Client: The target is a HicB-like antitoxin of toxin-antitoxin system domain-containing protein from Gammaproteobacteria.

Its sequence: MLIDFRLEYWIEDDWYVGHLKDVPGVFSQGETLEELQKNVKDAYYMMRASDESDTRELNSHITKIGIQV

The starting antibody Fv: VH: QVQLQESGPGLVKPSETLSLTCAVSGYAISRLGLWGWIRQPPGKGLEWIGSIFSSRFIDYNPSLKSRVTISVDTSKNQFSLKLSSVTAADTAVYYCAGGRNFQKGFDNWGQGTLVTVSS VL: QSVLTQPPSVSAAPGQKVTISCSGSSSNSGLYGVSWYQQLPGTAPKRLIYDSSKRPSGIPDRFSGSKSGTSATLGITGLQTGDEADYYCGTLVGSLRTVFGGGTKLEIK

This is the structural model for those sequences.
């Protein structure tokens, strides 16, 4: 399933630098926008893989909360 | 052409804060860059401590995160490491290192400085 | 926690070829490139390889790298006594977090 994420990027020292606005901790760089996009996708998958392999805190629980925005 | 040099006390008492500075020459640290700290206990392997990218994005080794702070001083062209509440297990050679593309690893390293934690 | 596994040591005679392996889990090493570092006795690490197979300027072509799936390999041909060192692989786990392998000691006999 394809999900769109908001990529905020800028150019610094001739590099594209950017991060996902909706996913904390996912950022990268590239010499082109296309390279930045690829590298940000890679960072996202790596963050997800790390989350799936992490051992959760003992006696912890995961639930969902809806917030009116 | 980019050169990095660690400085700081070589002896730190247990429970105190280890504080090191890395001076960067040949490249303005205010520009885009990756700056990191790596340590190596005597006879052991390399352990990444943490990095800062573009003075904006920071991450730390999870095993050290509660005790570690990395900061940048652009006016002195330096970046620093503070590691609080040290024990003998923190005795190591401490390297600063840098790069321009963090996916390519660290392409410039300081010579390293031994920090011994001893009473 | 992500782990990169290297053999503790390898050995070979001068002029021969050696390979050093670096193995990770499928969730980590399959997405990012691997870097290799040489650490001569008493010195700082030096980057030999980036993006799994590319050499920085000034690194001789007798050093090579490759990656297949979750494993990476450093190859050294024409071994010289000056190649006796510790070799580390490294990769990203996430946007900025770095992990190193445990290191491989190369002995020239």
């Amino acid at each position: 399933m394809l999900i769109d994420f908001r990529l905020e990027y800028w150019i610094e020292d001739d590099w594209y630098v950017g991060h996902l606005k909706d996913v904390p901790g996912v950022f990268s760089q590239g010499e082109t926008l296309e390279e930045l996009q690829k590298n940000v996708k890679d960072a996202y998958y790596m963050m997800r893989a790390s989350d799936e392999s992490d051992t959760r805190e003992l006696n912890s629980h995961i639930t969902k909360i809806g917030i009116q925005v | 052409q980019v050169q990095l040099q660690e400085s700081g006390p070589g002896l730190v008492k247990p429970s105190e804060t280890l504080s090191l500075t890395c001076a960067v020459s040949g490249y303005a640290i205010s520009r885009l860059g990756l700056w990191g700290w790596i340590r190596q206990p005597p006879g052991k392997g390399l352990e990444w401590i943490g990095s800062i990218f573009s003075s904006r994005f920071i991450d730390y080794n999870p095993s050290l995160k509660s005790r570690v702070t990395i900061s940048v001083d652009t006016s002195k062209n330096q970046f620093s490491l503070k590691l609080s509440s040290v024990t003998a297990a923190d005795t190591a050679v401490y390297y600063c290192a840098g790069g321009r593309n963090f996916q390519k690893g660290f392409d410039n390293w300081g010579q390293g400085t031994l920090v011994t934690v001893s009473s | 926690q992500s782990v990169l596994t290297q053999p503790p040591s390898v050995s070979a005679a001068p002029g021969q070829k050696v390979t050093i392996s670096c193995s990770g889990s499928s969730s980590n090493s399959g997405l990012y490139g691997v870097s290799w570092y040489q650490q001569l006795p008493g010195t700082a690490p030096k980057r030999l390889i980036y993006d799994s197979s590319k050499r920085p300027s000034g690194i001789p072509d007798r050093f090579s790298g490759s990656k297949s799936g979750t494993s990476a390999t450093l190859g050294i041909t024409g071994l010289q006594t000056g190649d006796e060192a510790d070799y580390y692989c490294g990769t990203l786990v996430g946007s900025l977090r770095t992990v190193f392998g445990g290191g491989t000691k190369l002995e020239i006999k």

Consultant: All structures and binding outcomes here are computed, not measured.

Client: Numbering each chain sequentially, imagine a variant with only light glycine 30 to valine. How does its affinity compare?

Consultant: Predicted affinity is higher, making this the current lead. Neither residue at this CDR-L1 position holds a steady target contact. Elsewhere, heavy Gln103 loses its hydrogen bond to target Asn39, and light Leu31 leaves target Tyr45 and Met46, so the contacts don't explain the gain. Valine may restrain the loop.

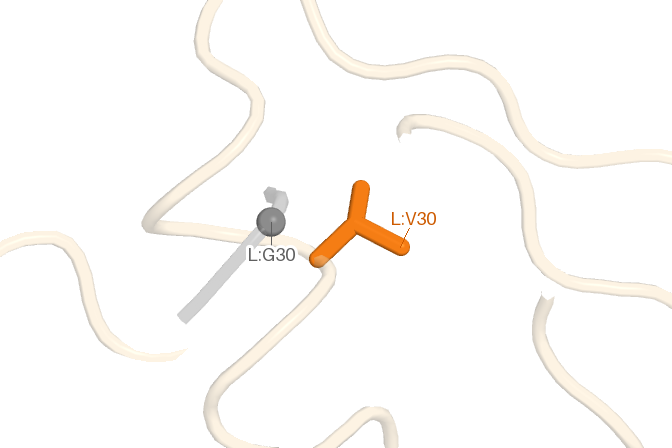
Light glycine 30 to valine, old residue gray and new orange, with no target residue near enough to appear in blue. In every panel, a dashed line is a polar contact in that particular model; some don't hold up in repeat predictions, and the text doesn't count them.

Client: Tell me what heavy phenylalanine 102 to glycine does to affinity.

Consultant: It leaves predicted affinity about the same, and the edit is not kept. This CDR-H3 position gives up packing against target Ser28 and Gln29 but retains its backbone hydrogen bond to Gln29, which needs no side chain. Heavy Phe53 gains contact with target Phe27, perhaps compensating.

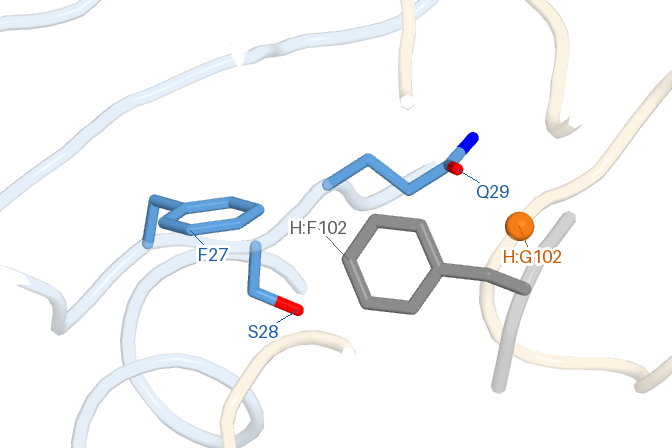
Heavy phenylalanine 102 to glycine, with target Phe27, Ser28 and Gln29.

Client: Is binding preserved, improved or reduced following heavy glutamine 103 to valine and light tyrosine 32 to phenylalanine?

Consultant: Improved, by prediction, and both edits enter the current lead. Heavy Val103 in CDR-H3 drops glutamine's hydrogen bond to target Ser28 but still rests against Asn39. Light Phe32 in CDR-L1 keeps target Asp42 and Met46 and adds Tyr45.

Elsewhere, heavy Leu32 reaches target Val17 and heavy Lys104 forms a salt bridge with target Glu31, while heavy Ser54 loses its hydrogen bond to target Glu12. The added contacts may outweigh the lost bonds, but neither edit can be credited alone.

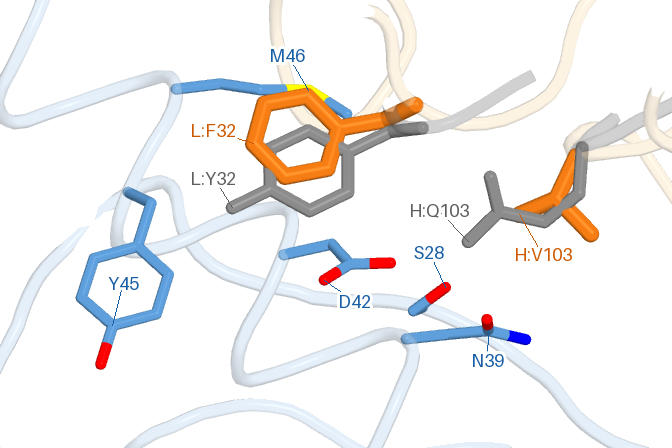
Light tyrosine 32 to phenylalanine and heavy glutamine 103 to valine, with target Ser28, Asn39, Asp42, Tyr45 and Met46.

Client: True or false: with heavy phenylalanine 57 to asparagine and light serine 95 to arginine, binding differs from the current lead's.

Consultant: True, predicted binding is far weaker, so both are dropped. In the current lead, heavy Phe57 in CDR-H2 and light Ser95 in CDR-L3 both lie against target Phe27, and the serine hydrogen-bonds to the backbone of target Gly25 and Phe27. The variant cannot be placed reliably, so its contacts are unknown. Plausibly, asparagine offers too little nonpolar surface, and arginine is too long to sit so near the backbone.

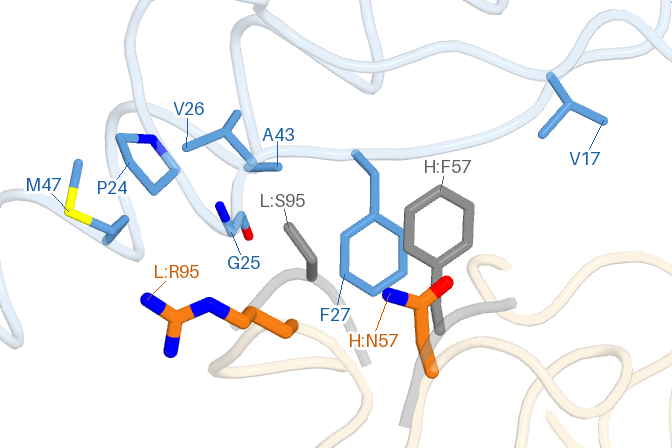
Light serine 95 to arginine and heavy phenylalanine 57 to asparagine, with target residues including Val17, Gly25 and Phe27.

Client: Imagine heavy phenylalanine 57 to methionine, light leucine 92 to isoleucine and light glycine 94 to serine together. How does affinity compare?

Consultant: It is predicted to be far lower, and the current lead stands. Before the edits, heavy Phe57 meets target Phe27, while in CDR-L3 light Leu92 leans on target Met46 and light Gly94 just grazes it. No trustworthy arrangement emerges afterward. Losing the aromatic ring or reshaping the loop beside target Met46 could each be responsible.

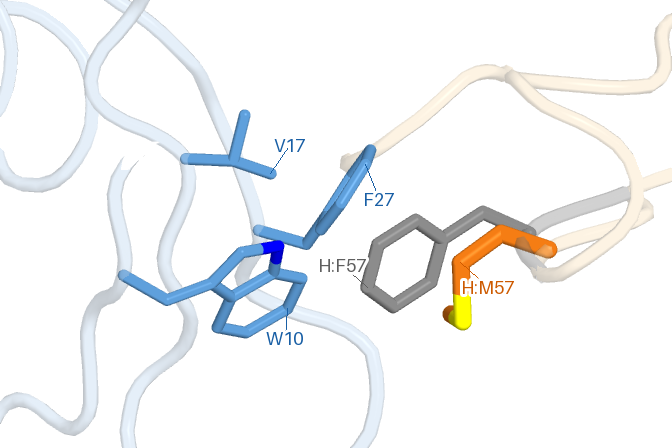
Heavy phenylalanine 57 to methionine, with target Trp10, Val17 and Phe27.

Client: What do heavy arginine 100 to lysine and light serine 95 to threonine do to affinity?

Consultant: They lower predicted affinity sharply, so neither stays. Heavy Lys100 in CDR-H3 retains the backbone hydrogen bond to target Gln29. Light Thr95 still touches target Phe27 and bonds to the Gly25 backbone, but loses serine's bond to the Phe27 backbone. Heavy Phe53 gains contact with target Phe27. Threonine's extra methyl may disturb a close fit, though these small shifts hardly explain so large a drop, and lysine may contribute.

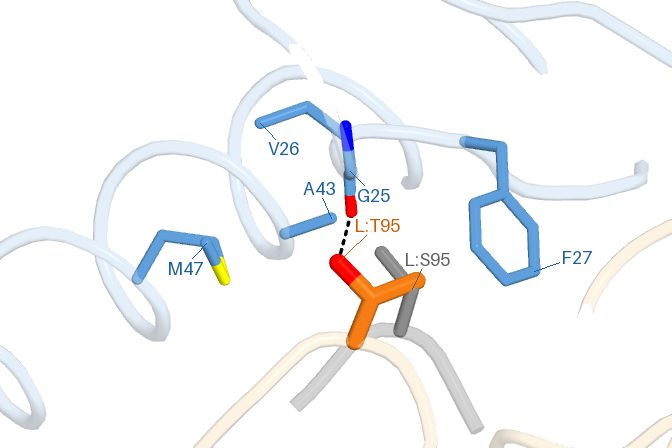
Light serine 95 to threonine, with target Gly25, Val26, Phe27, Ala43 and Met47.

Client: Is binding preserved, improved or reduced with heavy tyrosine 27 to asparagine, heavy phenylalanine 102 to glutamate and light glycine 94 to leucine?

Consultant: Greatly reduced in the prediction, and the variant is set aside. In the current lead, heavy Tyr27 in CDR-H1 brushes target Asp13, light Gly94 brushes target Met46, and heavy Phe102 covers target Phe27, Ser28 and Gln29. The new complex is too uncertain to read. Since glycine is tolerated at heavy 102, losing the ring seems insufficient as a cause. Burying a charge there might matter, as might either other edit.

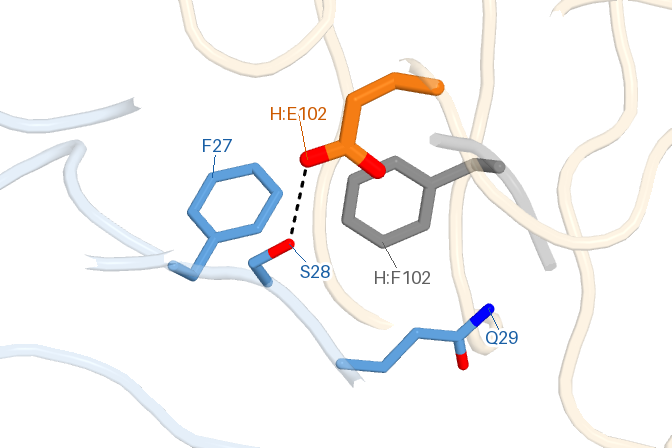
Heavy phenylalanine 102 to glutamate, with target Phe27, Ser28 and Gln29.

Client: True or false: heavy leucine 32 to methionine, heavy arginine 100 to lysine and light leucine 96 to proline together change affinity.

Consultant: True, computed affinity is much lower, so none carries forward. Heavy Leu32 in CDR-H1 nestles among target Glu12, Asp13, Trp15 and Val17, heavy Arg100 bonds through its backbone to target Gln29, and light Leu96 in CDR-L3 meets target Phe27. Their replacements have no dependable placement. Flexible methionine may fit less snugly and proline may bend the loop, while the lysine is now common to two weaker variants.

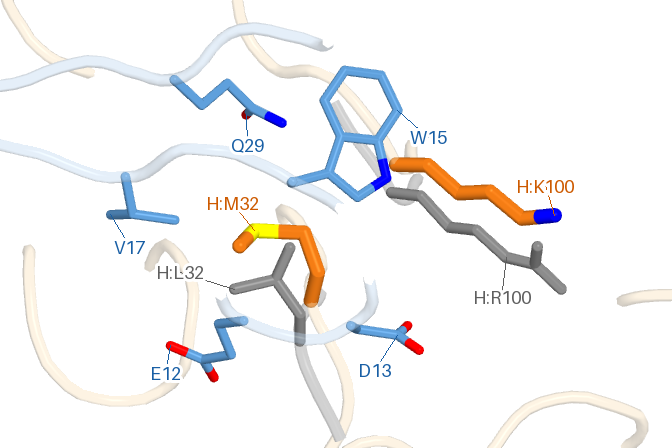
Heavy leucine 32 to methionine and heavy arginine 100 to lysine, with target Glu12, Asp13, Trp15, Val17 and Gln29.

Client: Picture the current lead with heavy leucine 32 to tyrosine and light phenylalanine 32 to tryptophan. How does it compare?

Consultant: Its expected affinity is far lower, and both edits are discarded. Each enlarges a side chain that already has close neighbors: heavy Leu32 beside target Trp15 and Val17, and light Phe32 against target Asp42, Tyr45 and Met46. Crowding is a reasonable guess, but there is no reliable bound structure to confirm it.

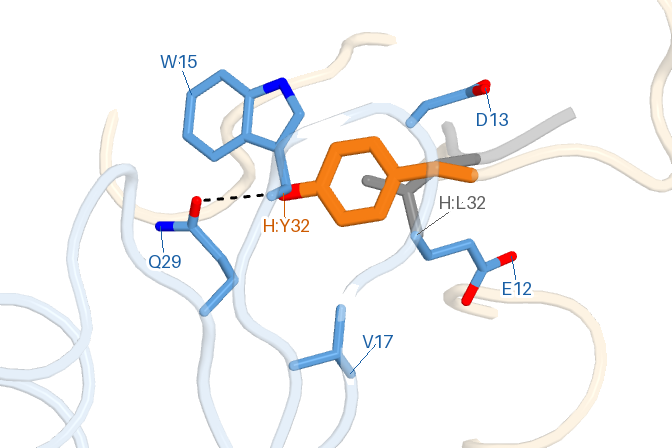
Heavy leucine 32 to tyrosine, with target Glu12, Asp13, Trp15, Val17 and Gln29.

Client: Tell me the effect of heavy phenylalanine 57 to asparagine, heavy phenylalanine 102 to tyrosine and light phenylalanine 32 to aspartate.

Consultant: They lower predicted affinity, so the current lead remains. Heavy Asn57 still touches target Phe27. Heavy Tyr102 keeps only its packing with target Gln29, losing Phe27, Ser28 and the backbone hydrogen bond. Light Asp32 trades aromatic packing for a negative charge near target Asp42, which probably repels it.

Heavy Arg56 also leaves target Trp10, heavy Asn101 leaves target Gln29, and heavy Lys104 switches its salt bridge from target Glu31 to Glu35. The cost may be spread over several sites.

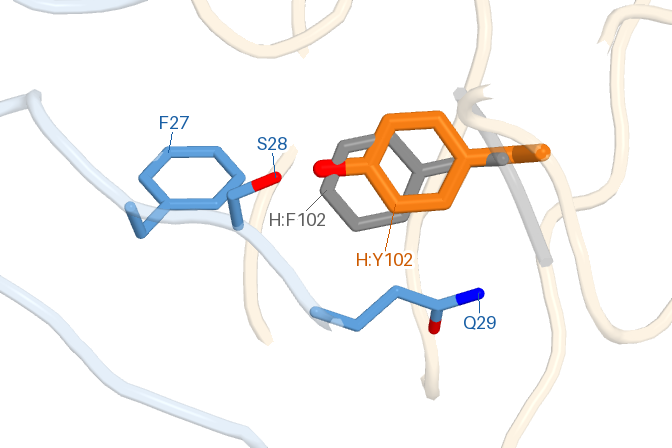
Heavy phenylalanine 102 to tyrosine, with target Phe27, Ser28 and Gln29.

Client: Is binding preserved, improved or reduced following heavy serine 54 to phenylalanine?

Consultant: Modelled binding is greatly reduced, so serine stays. In the current lead this CDR-H2 serine has no lasting target contact. Phenylalanine reaches target Trp10 and Glu12, and light Phe32 picks up target Asn39. However, heavy Leu32 loses its packing with target Asp13 and Val17, plus its backbone bond to Asp13. The ring seems to make its own contacts by displacing more valuable ones nearby.

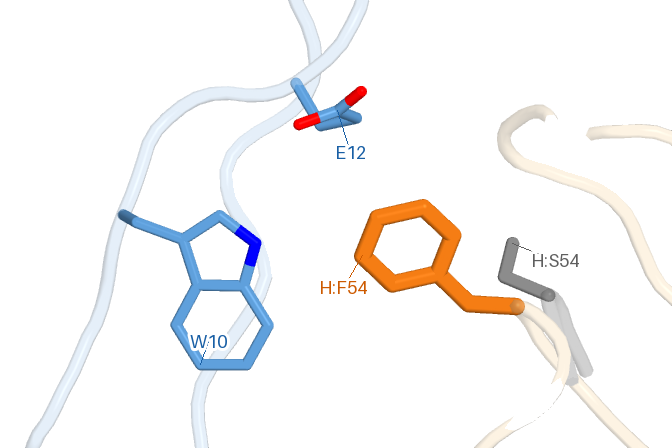
Heavy serine 54 to phenylalanine, with target Trp10 and Glu12.

Client: True or false: affinity shifts with heavy phenylalanine 53 to leucine and light leucine 96 to phenylalanine.

Consultant: True, it is predicted to fall steeply, and neither edit is kept. Heavy Phe53 in CDR-H2 sits against target Val17 and Gln29, and light Leu96 against target Phe27. How the variant sits is unresolved. Both edits preserve hydrophobic character, which suggests that shape matters at one or both sites on these target strands.

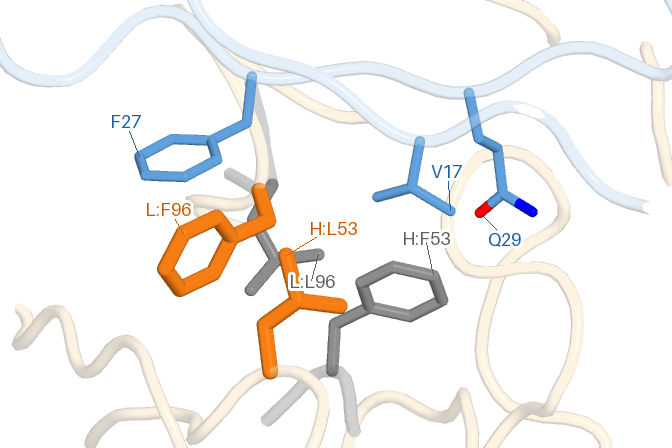
Heavy phenylalanine 53 to leucine and light leucine 96 to phenylalanine, with target Val17, Phe27 and Gln29.

Client: Imagine a variant differing only by light phenylalanine 32 to tryptophan and light leucine 92 to methionine. Where does its affinity land?

Consultant: Far lower by prediction, leaving the current lead unchanged. Light Trp32 meets the same target residues as phenylalanine, Asp42, Tyr45 and Met46, but light Met92 only skims target Met46, where leucine sits firmly. Heavy Lys104 loses its salt bridge to target Glu31, while heavy Ser54 regains its bond to target Glu12. Looser packing may matter, as may tryptophan's bulk, since both variants carrying it fare badly.

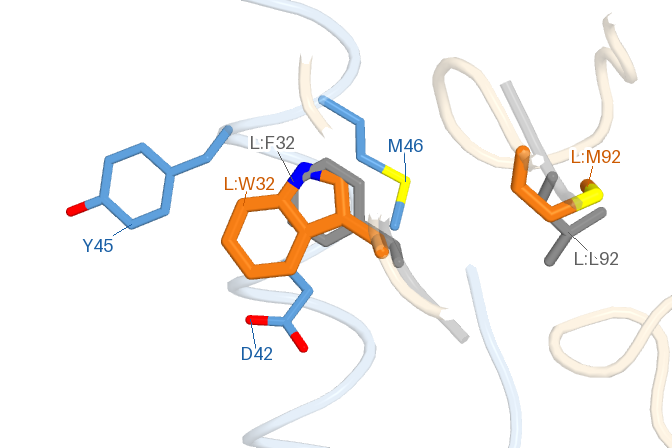
Light phenylalanine 32 to tryptophan and light leucine 92 to methionine, with target Asp42, Tyr45 and Met46.

Client: Tell me what heavy valine 103 to leucine, light phenylalanine 32 to tyrosine and light glycine 94 to isoleucine do to affinity.

Consultant: They raise predicted affinity, and this variant becomes the current lead. Light Ile94 settles against target Met47, whereas glycine only grazes Met46. Heavy Leu103 keeps valine's contact with target Asn39. Light Tyr32 sits more loosely than phenylalanine, just brushing target Asn39, Asp42, Ala43 and Met46.

Heavy Tyr27 and Ser54 gain hydrogen bonds to target Asp13 and Glu12 respectively, while heavy Leu32 loses target Asp13 and heavy Lys104 loses its salt bridge. The hydrophobic pairing of isoleucine with methionine is a plausible source of the gain, though no variant isolates it.

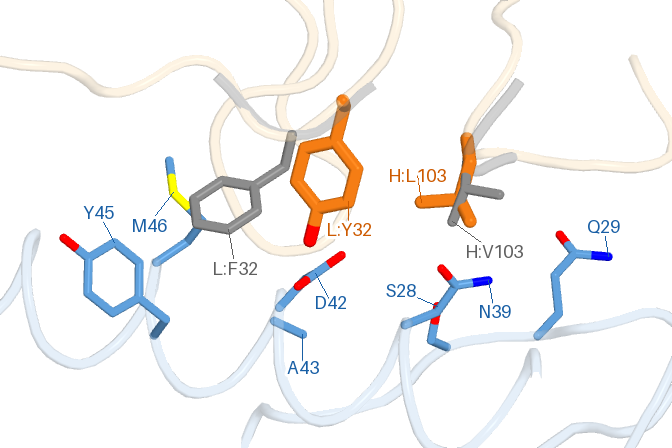
Light phenylalanine 32 to tyrosine and heavy valine 103 to leucine, with target residues including Asn39, Asp42, Tyr45 and Met46.

Client: Is binding preserved, improved or reduced after heavy asparagine 101 to serine, heavy leucine 103 to valine and light leucine 31 to lysine?

Consultant: Predicted binding is much reduced, so none is adopted. In the current lead, heavy Asn101 in CDR-H3 contacts target Trp15 and Gln29, heavy Leu103 meets target Asn39, and light Leu31 in CDR-L1 lies along target Asp42 and Met46. The variant yields no credible complex. Valine at heavy 103 appears in an earlier lead, so suspicion falls more on the others: serine may be too short, and lysine may suit target Met46 poorly despite the nearby acid.

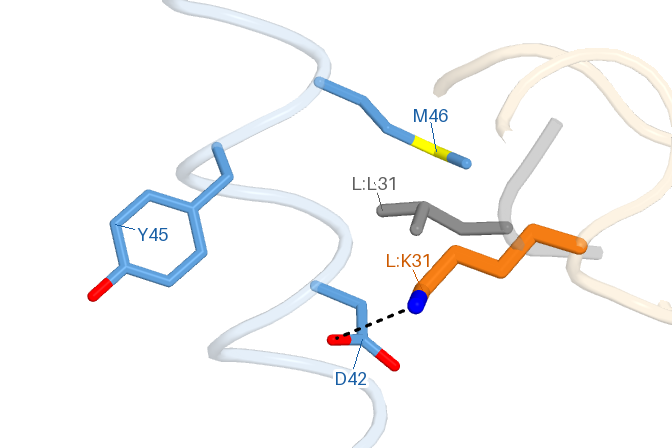
Light leucine 31 to lysine, with target Asp42, Tyr45 and Met46.

Client: Which design is best overall?

Consultant: The current lead, which is predicted to bind far better than the start, with moderate confidence in its interface. Its net edits are light glycine 30 to valine, light glycine 94 to isoleucine and heavy glutamine 103 to leucine.

Its sequence: VH: QVQLQESGPGLVKPSETLSLTCAVSGYAISRLGLWGWIRQPPGKGLEWIGSIFSSRFIDYNPSLKSRVTISVDTSKNQFSLKLSSVTAADTAVYYCAGGRNFLKGFDNWGQGTLVTVSS VL: QSVLTQPPSVSAAPGQKVTISCSGSSSNSVLYGVSWYQQLPGTAPKRLIYDSSKRPSGIPDRFSGSKSGTSATLGITGLQTGDEADYYCGTLVISLRTVFGGGTKLEIK

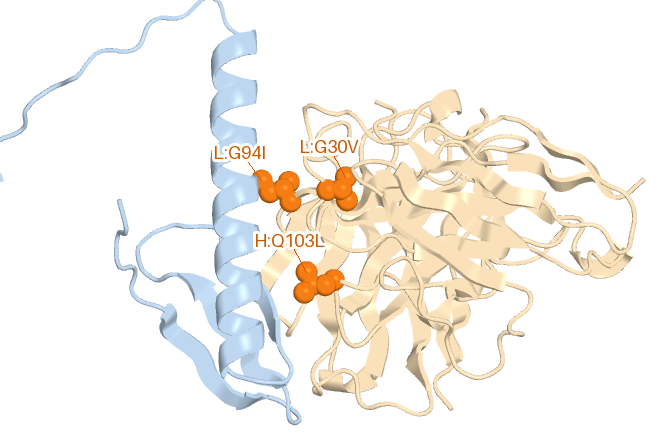
The final complex, target pale blue and binder pale orange, with side chains that differ from the start as orange spheres.

Client: What does this target want from a binder?

Consultant: On the target's strands, the predictions favor closely fitted hydrophobic side chains: heavy Phe53, Phe57 and Phe102 and light Leu96 around target Phe27, and heavy Leu32 against target Trp15 and Val17. The ring at heavy 102 appears dispensable, since glycine does about as well. Target Gln29 takes backbone hydrogen bonds from heavy 100 and 102 and packing from heavy Asn101. Target Asp13 pairs with positively charged heavy Arg31 and Arg100 and hydrogen-bonds to heavy Tyr27. Small serines are favored at heavy 54 and light 95.

On the helical side, they favor aliphatic residues: heavy Leu103 at target Asn39, light Leu31 at target Met46 and light Ile94 at target Met47, with light Val30 helping indirectly. Light 32 accepts tyrosine or phenylalanine.

They argue most directly against bulk at heavy 54. With less certainty, because those edits come in combinations, they also disfavor acids at heavy 102 or light 32, tryptophan at light 32, larger residues at light 95, and replacing heavy Leu32, Phe57 or Arg100, or light Leu92 or Leu96.